# A nanobody on the helical face of a hemerythrin-like protein

The surface covered by this nanobody was a mostly helical face of a hemerythrin-like metal-binding protein from Halothece sp. It mixed aromatic and aliphatic side chains with histidines, glutamines and several charged residues. Every structure and outcome here was computed, and none comes from a measurement.

The target sequence, which may be one domain of the protein: MELWQLECETGFDSIDEQHQYLFDVVNRLHDAMSQGEEKNIIQEILKEMIDYTVDHFADEEKLMLQYDYPNYKEHKEAHNHLTQQLHEISEKLSNGDSFVTMELSYFLTQWLTHTIKGQDQKMICFLQEKKVLDETTTSV

The starting nanobody: DVQLQESGGGLVQAGGSLRLSCAASGSSFLILERGWWRQAPGKEREFVARIDLSLFTDLADSVKGRFTISIDSAENTLALQMNRLKPEDTAVYYCFAELMEEYWGQGTQVTVSS

Modelled complex:
């Protein structure tokens, strides 16, 4: 995971720490499923992931508003869609639906990788530029 | 395991519009990417458009500005809005979805007359 840390860093320490935590949670979930842990343990880890993701997206949205990100509405819509996917998975698991651990583990790994690298890149570039401009202006 | 069913194909005059739909069922809540490919007679299947988990879209150069891909989350359907259609757009259009494996619909015919 060290290569992902380097490629995923935003220069906002709180966001970078949250990304690292999300990778750690997904890895714990994968390990629990691979070891055949009980369904309730897997559900608890998934709930932890969902709750943290909601908070993470809220923090990103706060930064977008703080720096007047022009594509805020589109980015928030993507966050809502990604969150809805996790809620749907949690509901399926709770209802006792047939569960293929390999497919779910693969999905969550790809989901997280896409969340970190995908739609966030344009936002990250904008926030980094705005942060540099603000620091330069303030120091004058 | 995902099942895909296309609809909305048909005959349309050049310059016209058509909207394709693709309904997904089964393990559709685990789909990573959805999209459209097309195959004209005597040609290889070619990429048209795709949309990912974050709603990021990518379209083939030949259809940019004319086609739009979208997801209706309430109906769990993928759509392809095709505007300013040309005879060169005549093909069988296939819905695809990617999970661990690729899943394909049976295809829907689009015919653009001059």
């Amino acid at each position: 995971m060290e290569l992902w840390q380097l490629e995923c860093e935003t220069g906002f320490d709180s966001i970078d720490e949250q990304h690292q935590y999300l990778f750690d949670v997904v890895n714990r979930l994968h390990d629990a499923m691979s070891q055949g842990e009980e369904k309730n343990i897997i559900q608890e880890i998934l709930k932890e992931m969902i709750d943290y993701t909601v908070d993470h997206f809220a923090d990103e949205e706060k930064l977008m508003l703080q720096y007047d990100y022009p594509n805020y509405k589109e980015h928030k819509e993507a966050h809502n869609h990604l969150t809805q996917q996790l809620h749907e998975i949690s509901e399926k698991l709770s209802n006792g639906d047939s569960f293929v651990t390999m497919e779910l583990s693969y999905f969550l790994t790809q989901w997280l990788t896409h969340t970190i690298k995908g739609q966030d890149q344009k936002m990250i570039c904008f926030l980094q530029e705005k942060k540099v401009l603000d620091e330069t202006t303030t120091s004058v | 395991d995902v099942q895909l069913q296309e609809s909305g194909g048909g005959l349309v005059q050049a310059g016209g519009s058509l909207r394709l739909s693709c309904a997904a069922s089964g393990s559709s809540f685990l789909i990573l990417e959805r999209g459209w490919w097309r195959q004209a007679p005597g040609k290889e299947r070619e990429f048209v458009a795709r949309i990912d988990l974050s709603l990021f879209t990518d379209l083939a150069d030949s259809v940019k500005g004319r086609f739009t891909i979208s997801i209706d989350s309430a109906e769990n359907t993928l759509a392809l809005q095709m505007n300013r259609l040309k005879p060169e757009d005549t093909a069988v259009y296939y819905c695809f979805a990617e999970l661990m494996e690729e899943y394909w619909g049976q295809g829907t015919q689009v015919t653009v007359s001059s």

Residues are numbered sequentially along each chain, without an antibody scheme. At the start, the binder's CDR1 loop lay against target I89, F107 and their neighbours, CDR2 sat by target H81, H114 and Q119, and CDR3 met target M102, E103 and Y106. All mutations were in the binder, and each variant was built from and compared with the parent sequence, the best design up to that point.

## CDR2 and CDR3 against the helices

The first variant was L53F/S54M/F56L/M100L. Binder L53 had rested on target F107, W111 and H114, S54 had hydrogen-bonded to target H114 and Q119, F56 had touched Q119, and M100 had covered target M102, E103 and Y106.

The set was predicted to be tolerated, with no clear change, so the parent sequence stayed. F53 reached target L82 and Q85, while M54 lost the serine's hydrogen bonds, L56 had no stable partner and L100 kept only Y106. New hydrogen bonds from binder D1 and S27 to target E103 may have helped offset the losses.

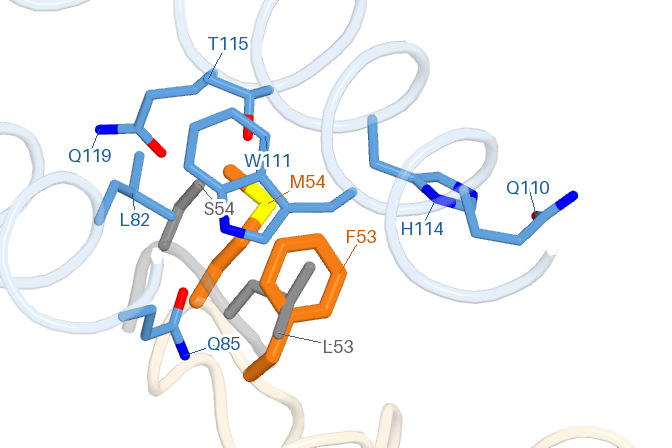
L53F and S54M near target L82, W111, H114 and Q119, with old side chains gray, new ones orange and target residues blue. The close-ups each come from a single predicted structure, whose polar contacts are dashed; only those that persist from model to model count as bonds in the text.

L99V/M100N changed CDR3, where L99 grazed target E103 and Y106, and M100 lay against both as well as M102. Predicted affinity was lower. V99 remained peripheral and N100 touched only Y106, suggesting that a short, polar side chain covered this patch less well than methionine.

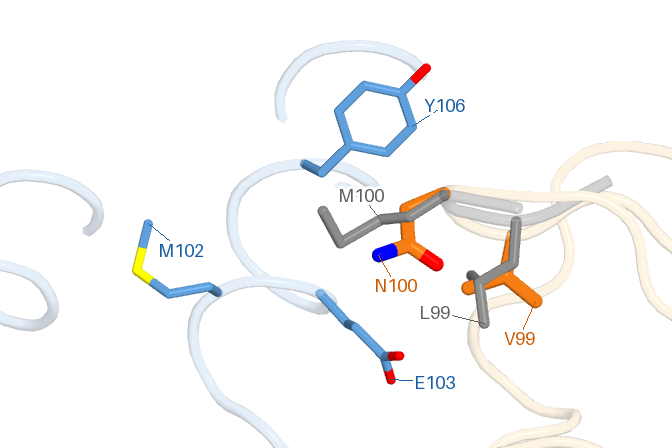
M100N and L99V beside target M102, E103 and Y106.

## CDR1 and its neighbouring loops

F29T/L99G replaced a ring lying on target E88, I89 and K92, along with the lightly engaged CDR3 leucine. Computed binding went up, and this became the parent sequence. T29 kept all three partners, while binder L30 gained target F99 and both L53 and S54 gained target L82, although L53 left H114. Smaller side chains may have let the loops settle differently, but neither mutation was tested alone.

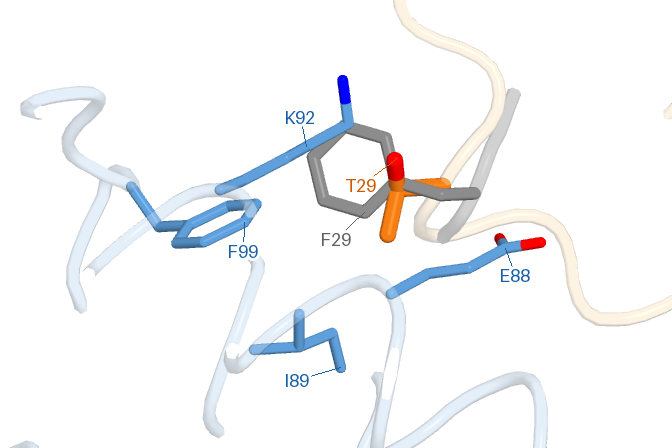
F29T among target E88, I89, K92 and F99.

In I31Y/D52R, both original residues had only faint contacts, I31 with target Q85 and F107, and D52 with target H114. The variant was far less likely to bind, by the model. It could not be placed reliably on the target, so there were no contacts to show whether added bulk or reversed charge was responsible.

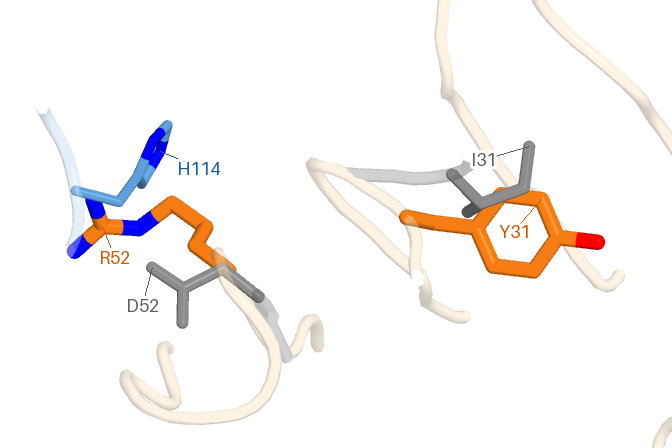
D52R and I31Y laid onto the parent's pose, with target H114.

Next came L32V/G99R. Binder L32 had leaned on target Y106, F107 and Q110, while G99 just brushed Y106. The pair was predicted to be advantageous and was carried forward. V32 kept the same partners, R99 formed a salt bridge with target E103, and binder D52 and L53 regained contact with target H114. Both the charge pairing and a better seating of CDR2 could have contributed.

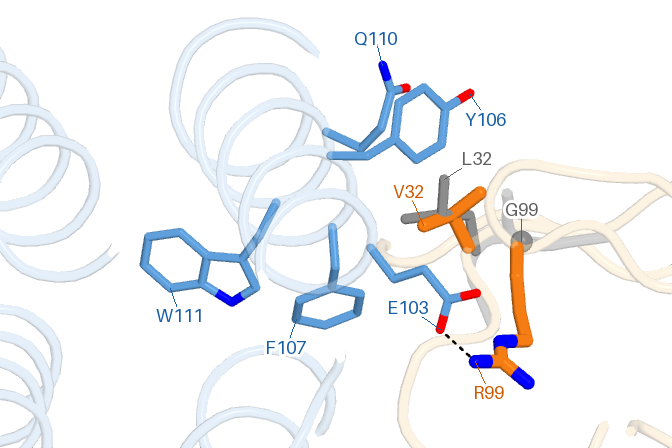
L32V and G99R with target E103, Y106, F107 and Q110.

## Around target H114 and Q119

V32I/S54W enlarged the valine on target Y106, F107 and Q110, and a serine whose contact with target Q119 was a backbone hydrogen bond. Computed binding went down. I32 kept its partners and W54 spread over target H75, A78, H79, L82, T115 and Q119, but binder L53 lost target Q110 and H114, and L55 lost target E77. The tryptophan probably made room at its neighbours' expense.

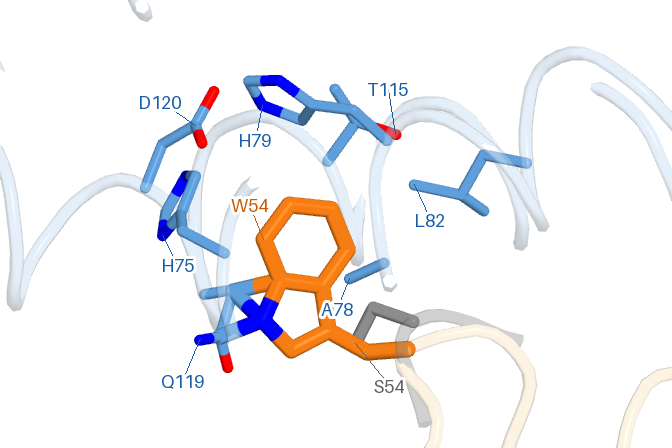
S54W amid target H75, A78, H79, L82, T115 and Q119.

D52L/L53Y/F56L/M100W altered two loops. D52 had hydrogen-bonded to target H114, L53 had sat against target F107, Q110, W111 and H114, F56 had skimmed target Q119, and M100 had covered the patch around target M102. Predicted affinity was much lower, and no dependable binding arrangement emerged. The loss could not be assigned to any one mutation.

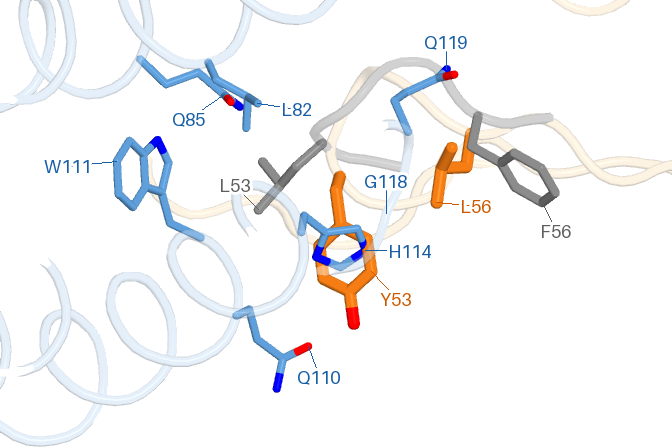
L53Y and F56L overlaid on the parent's pose, near target Q85, W111, H114 and Q119.

L30V/L53E changed two well-engaged leucines: L30 on target I89, F99, E103, L104 and F107, and L53 beside target F107 and W111. This was predicted to be severely damaging, and the binder's position became uncertain. Shortening one leucine and placing a charge near aromatic rings could each have spoiled the hydrophobic fit.

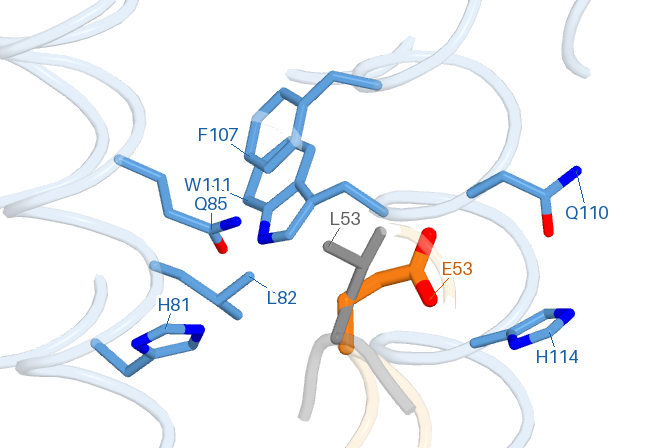
L53E with target H81, Q85, F107, W111 and H114.

In T29N/I31V/L53F/L55F, T29 had hydrogen-bonded to target E88 and I31 had grazed target Q85 and F107. L53 had occupied its aromatic patch, and L55 had lain along target E77, A78 and H81. Computed binding fell sharply. F53 gained contacts, but N29 only brushed target K92 and F55 kept just H81. Since L53F had appeared in a tolerated variant, the losses at 29 and 55 seemed the likelier causes.

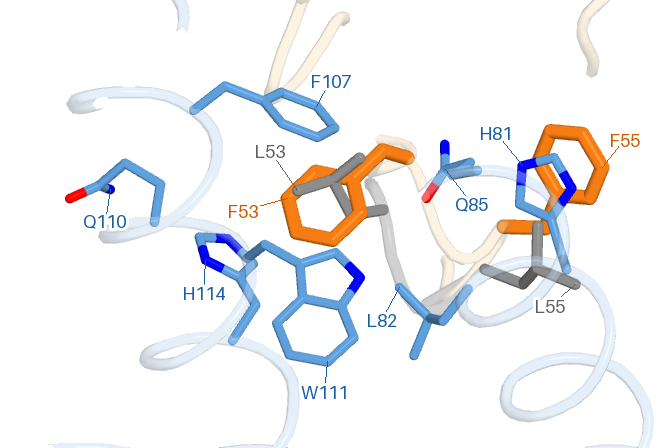
L53F and L55F near target H81, L82, Q85 and W111.

D52M/E101R removed two acidic side chains, one hydrogen-bonded to target H114 and the other, E101, without a lasting target contact. The pair was predicted to diminish binding greatly and yielded no trustworthy complex. Methionine could not reproduce the aspartate's hydrogen bond, though the charge reversal at 101 may also have mattered.

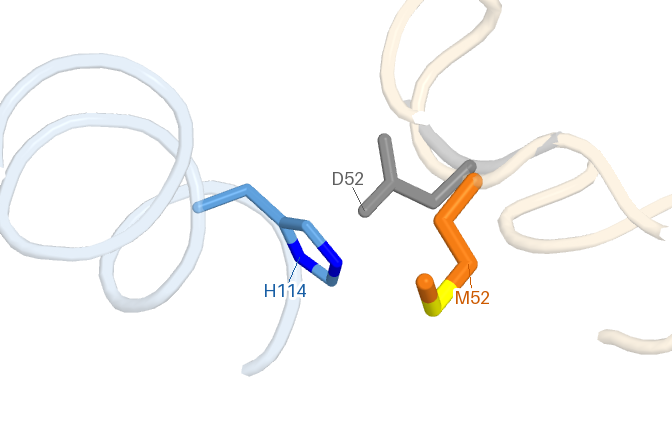
D52M superimposed on the parent's pose beside target H114.

## CDR2 along target H81, L82 and Q85

S28T/L53N/S54A/R99G involved all three loops. S28 had no regular partner, L53 lay on target F107, Q110, W111 and H114, S54 had a backbone hydrogen bond with target Q119, and R99 paired with target E103. Predicted affinity was higher, making this the new parent sequence.

N53 hydrogen-bonded to target Q85 and H114 and made a backbone hydrogen bond with H81. A54 fitted against target L82 and H114, while T28 stayed unengaged. Elsewhere, binder I31 gained a backbone hydrogen bond with Q85 and F56 reached target G118. This polar network plausibly outweighed the loss of the salt bridge and of D52's hydrogen bond.

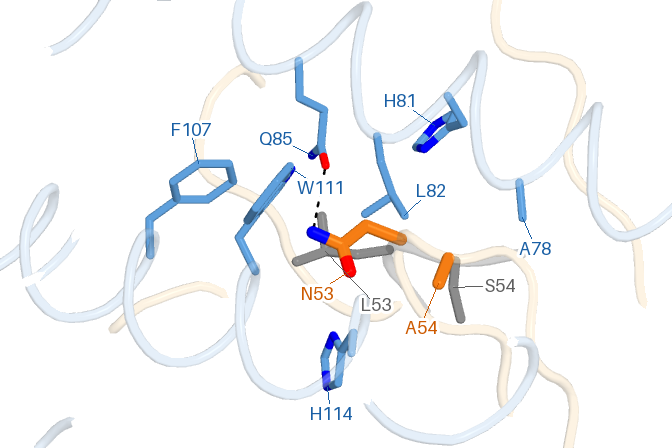
L53N and S54A among target H81, L82, Q85 and H114.

A54F/F56H replaced the alanine on target L82 and H114 and the ring on target G118, Q119 and K122. By the model, the variant was much less likely to bind. F54 touched target L82, T115 and Q119, H56 kept only Q119, and the hydrogen bonds from binder I31 to Q85 and N53 to H114 disappeared. As with tryptophan, a ring at 54 appeared to disturb nearby contacts.

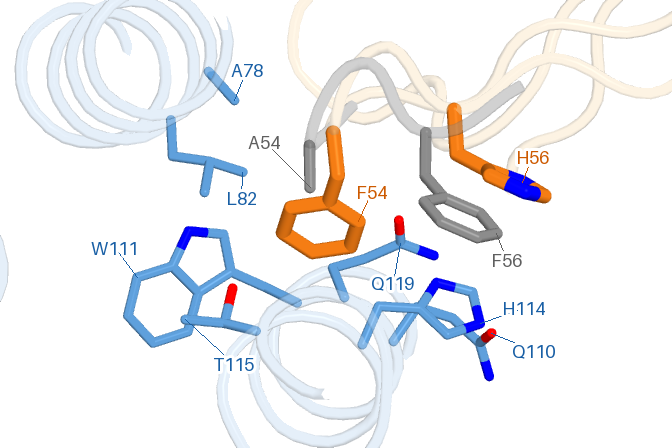
A54F and F56H with target L82, H114, T115 and Q119.

Before L55R/G99Y, L55 lay on target E77, A78 and H81 and had a backbone hydrogen bond with Q119, while G99 scarcely reached target Y106. Computed binding dropped steeply. R55 retained only H81 and formed no salt bridge with E77. Y99 met target E103, but binder T29 lost its hydrogen bond to target E88, so the fit may have suffered at both ends.

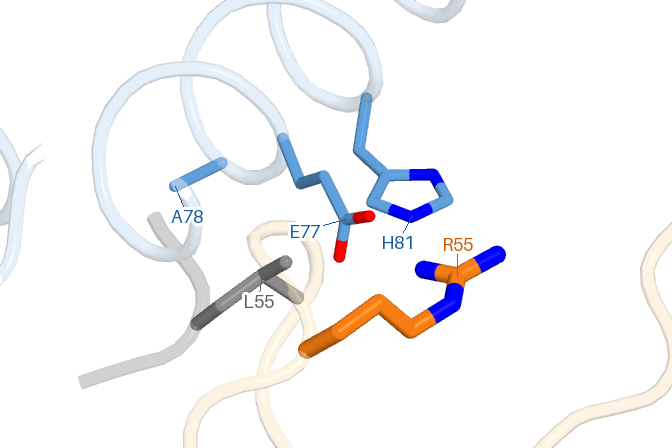
L55R beside target E77, A78 and H81.

## The CDR1 and CDR2 patches together

L30M/D52L changed the leucine nestled among target I89, F99, E103, L104 and F107, and the aspartate resting on target H114. The pair was predicted to be highly damaging, leaving no reliable placement. D52 had already lost its hydrogen bond to H114 in this parent, so that bond alone could not explain why variants at 52 fared poorly.

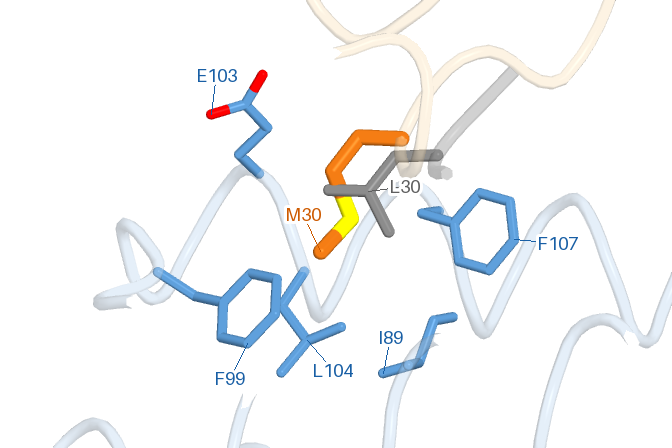
L30M among target I89, F99, E103, L104 and F107.

T29Y/V32L enlarged two CDR1 residues: T29, on target E88, K92 and F99, and V32, on target F107, Q110 and H114. Predicted affinity was lower. Each new residue made a backbone hydrogen bond, but the hydrogen bond to E88 was gone and binder L30 lost target F99, E103 and L104. The extra bulk may have lifted L30 from its patch.

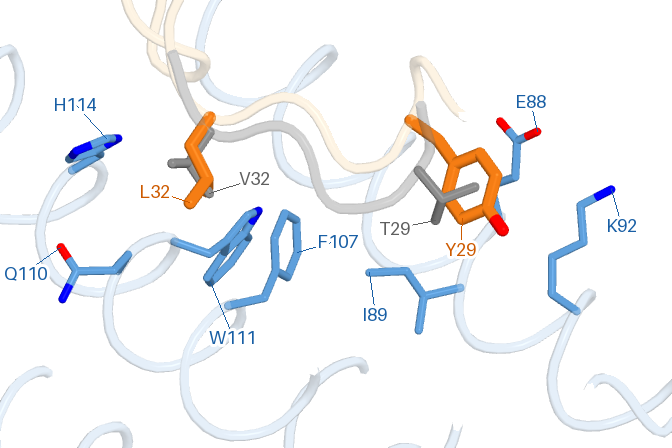
T29Y and V32L with target E88, I89, K92, F107 and H114.

T29F/N53P/F56G/E98R replaced three residues that made hydrogen bonds: T29 to target E88, N53 to target H81, Q85 and H114, and E98 to target Y106. It also removed the ring lying on target G118, Q119 and K122. Computed binding went far down, with no credible complex to inspect. Lost polar contacts, or a CDR2 reshaped by proline and glycine, were possible causes.

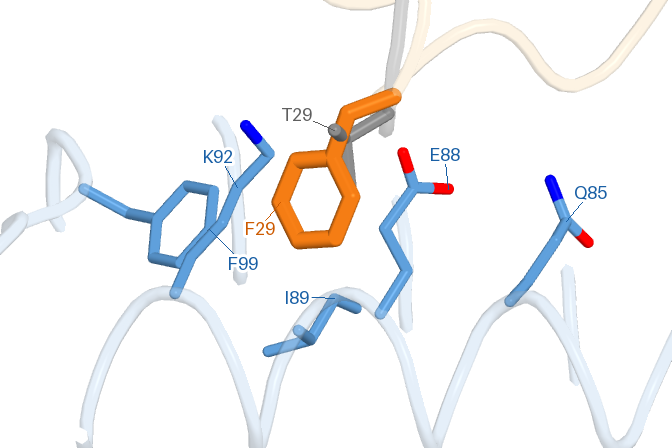
T29F laid onto the parent's pose, near target E88, I89, K92 and F99.

In I31D/L55I, I31 had made a backbone hydrogen bond with target Q85, and L55 had contacted target E77, A78, H81 and Q119. The mutations were predicted to diminish binding severely, and the model found no convincing arrangement. Contacts therefore offered no explanation, although a new charge or a shifted branch point can alter a loop's shape.

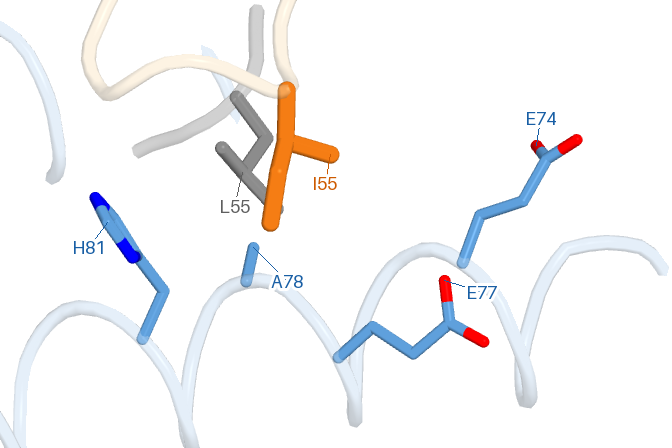
L55I near target E74, E77, A78 and H81.

N53L/G99L restored two starting residues, replacing the asparagine bonded to target H81, Q85 and H114 and the glycine grazing target Y106. The variant was less likely to bind, by the model. L53 returned to the aromatic patch without those hydrogen bonds, binder A54 lost target L82, and L55 lost its bond with target Q119. L99 hardly touched the target, which made position 53 the likelier cause.

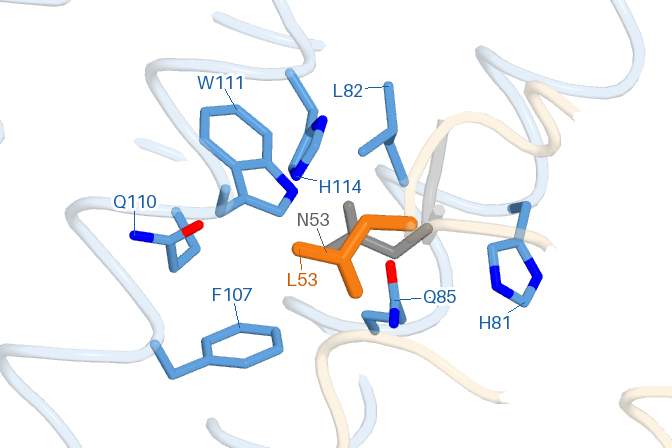
N53L among target H81, Q85, F107, W111 and H114.

## The whole interface

The best design came from the S28T/L53N/S54A/R99G variant and differed from the start by S28T/F29T/L32V/L53N/S54A/L99G. Its predicted affinity was far higher than the starting nanobody's, and its interface was modelled with confidence.

Its sequence: DVQLQESGGGLVQAGGSLRLSCAASGSTTLIVERGWWRQAPGKEREFVARIDNALFTDLADSVKGRFTISIDSAENTLALQMNRLKPEDTAVYYCFAEGMEEYWGQGTQVTVSS

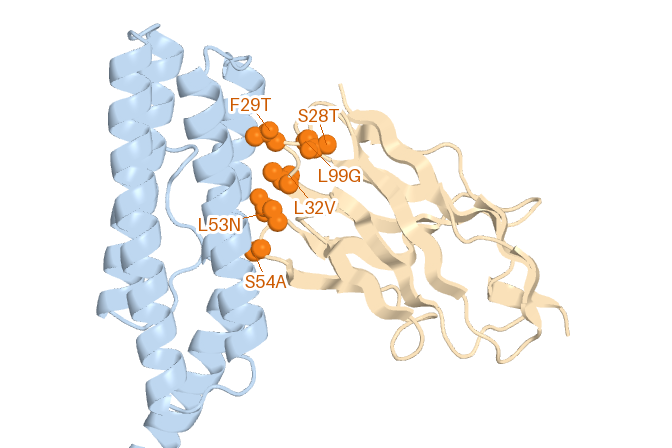
The final complex, with the target pale blue, the binder pale orange and side chains that differ from the start as orange spheres.

Because mutations always came in groups, the preferences at single positions remain inferences. In CDR1, the predictions favored leucine at 30 on the hydrophobic patch of target I89, F99, L104 and F107. Around it they favored threonine at 29 bonding to target E88, isoleucine at 31, and a compact valine at 32.

In CDR2, they favored aspartate at 52, a small neutral amide at 53 bridging target Q85 and H114, and a small residue at 54. Leucine at 55 covered target E77, A78 and H81, and phenylalanine at 56 covered target G118, Q119 and K122. In CDR3, glutamate at 98 and methionine at 100 held the area around target Y106, while glycine sufficed at 99.

The predictions argued against replacing binder L30, I31, D52 or L55, against rings at 29 or 54, and against glutamate or proline at 53. Overall, they favored compact side chains that let neighbouring residues stay seated over large ones that gained contacts of their own.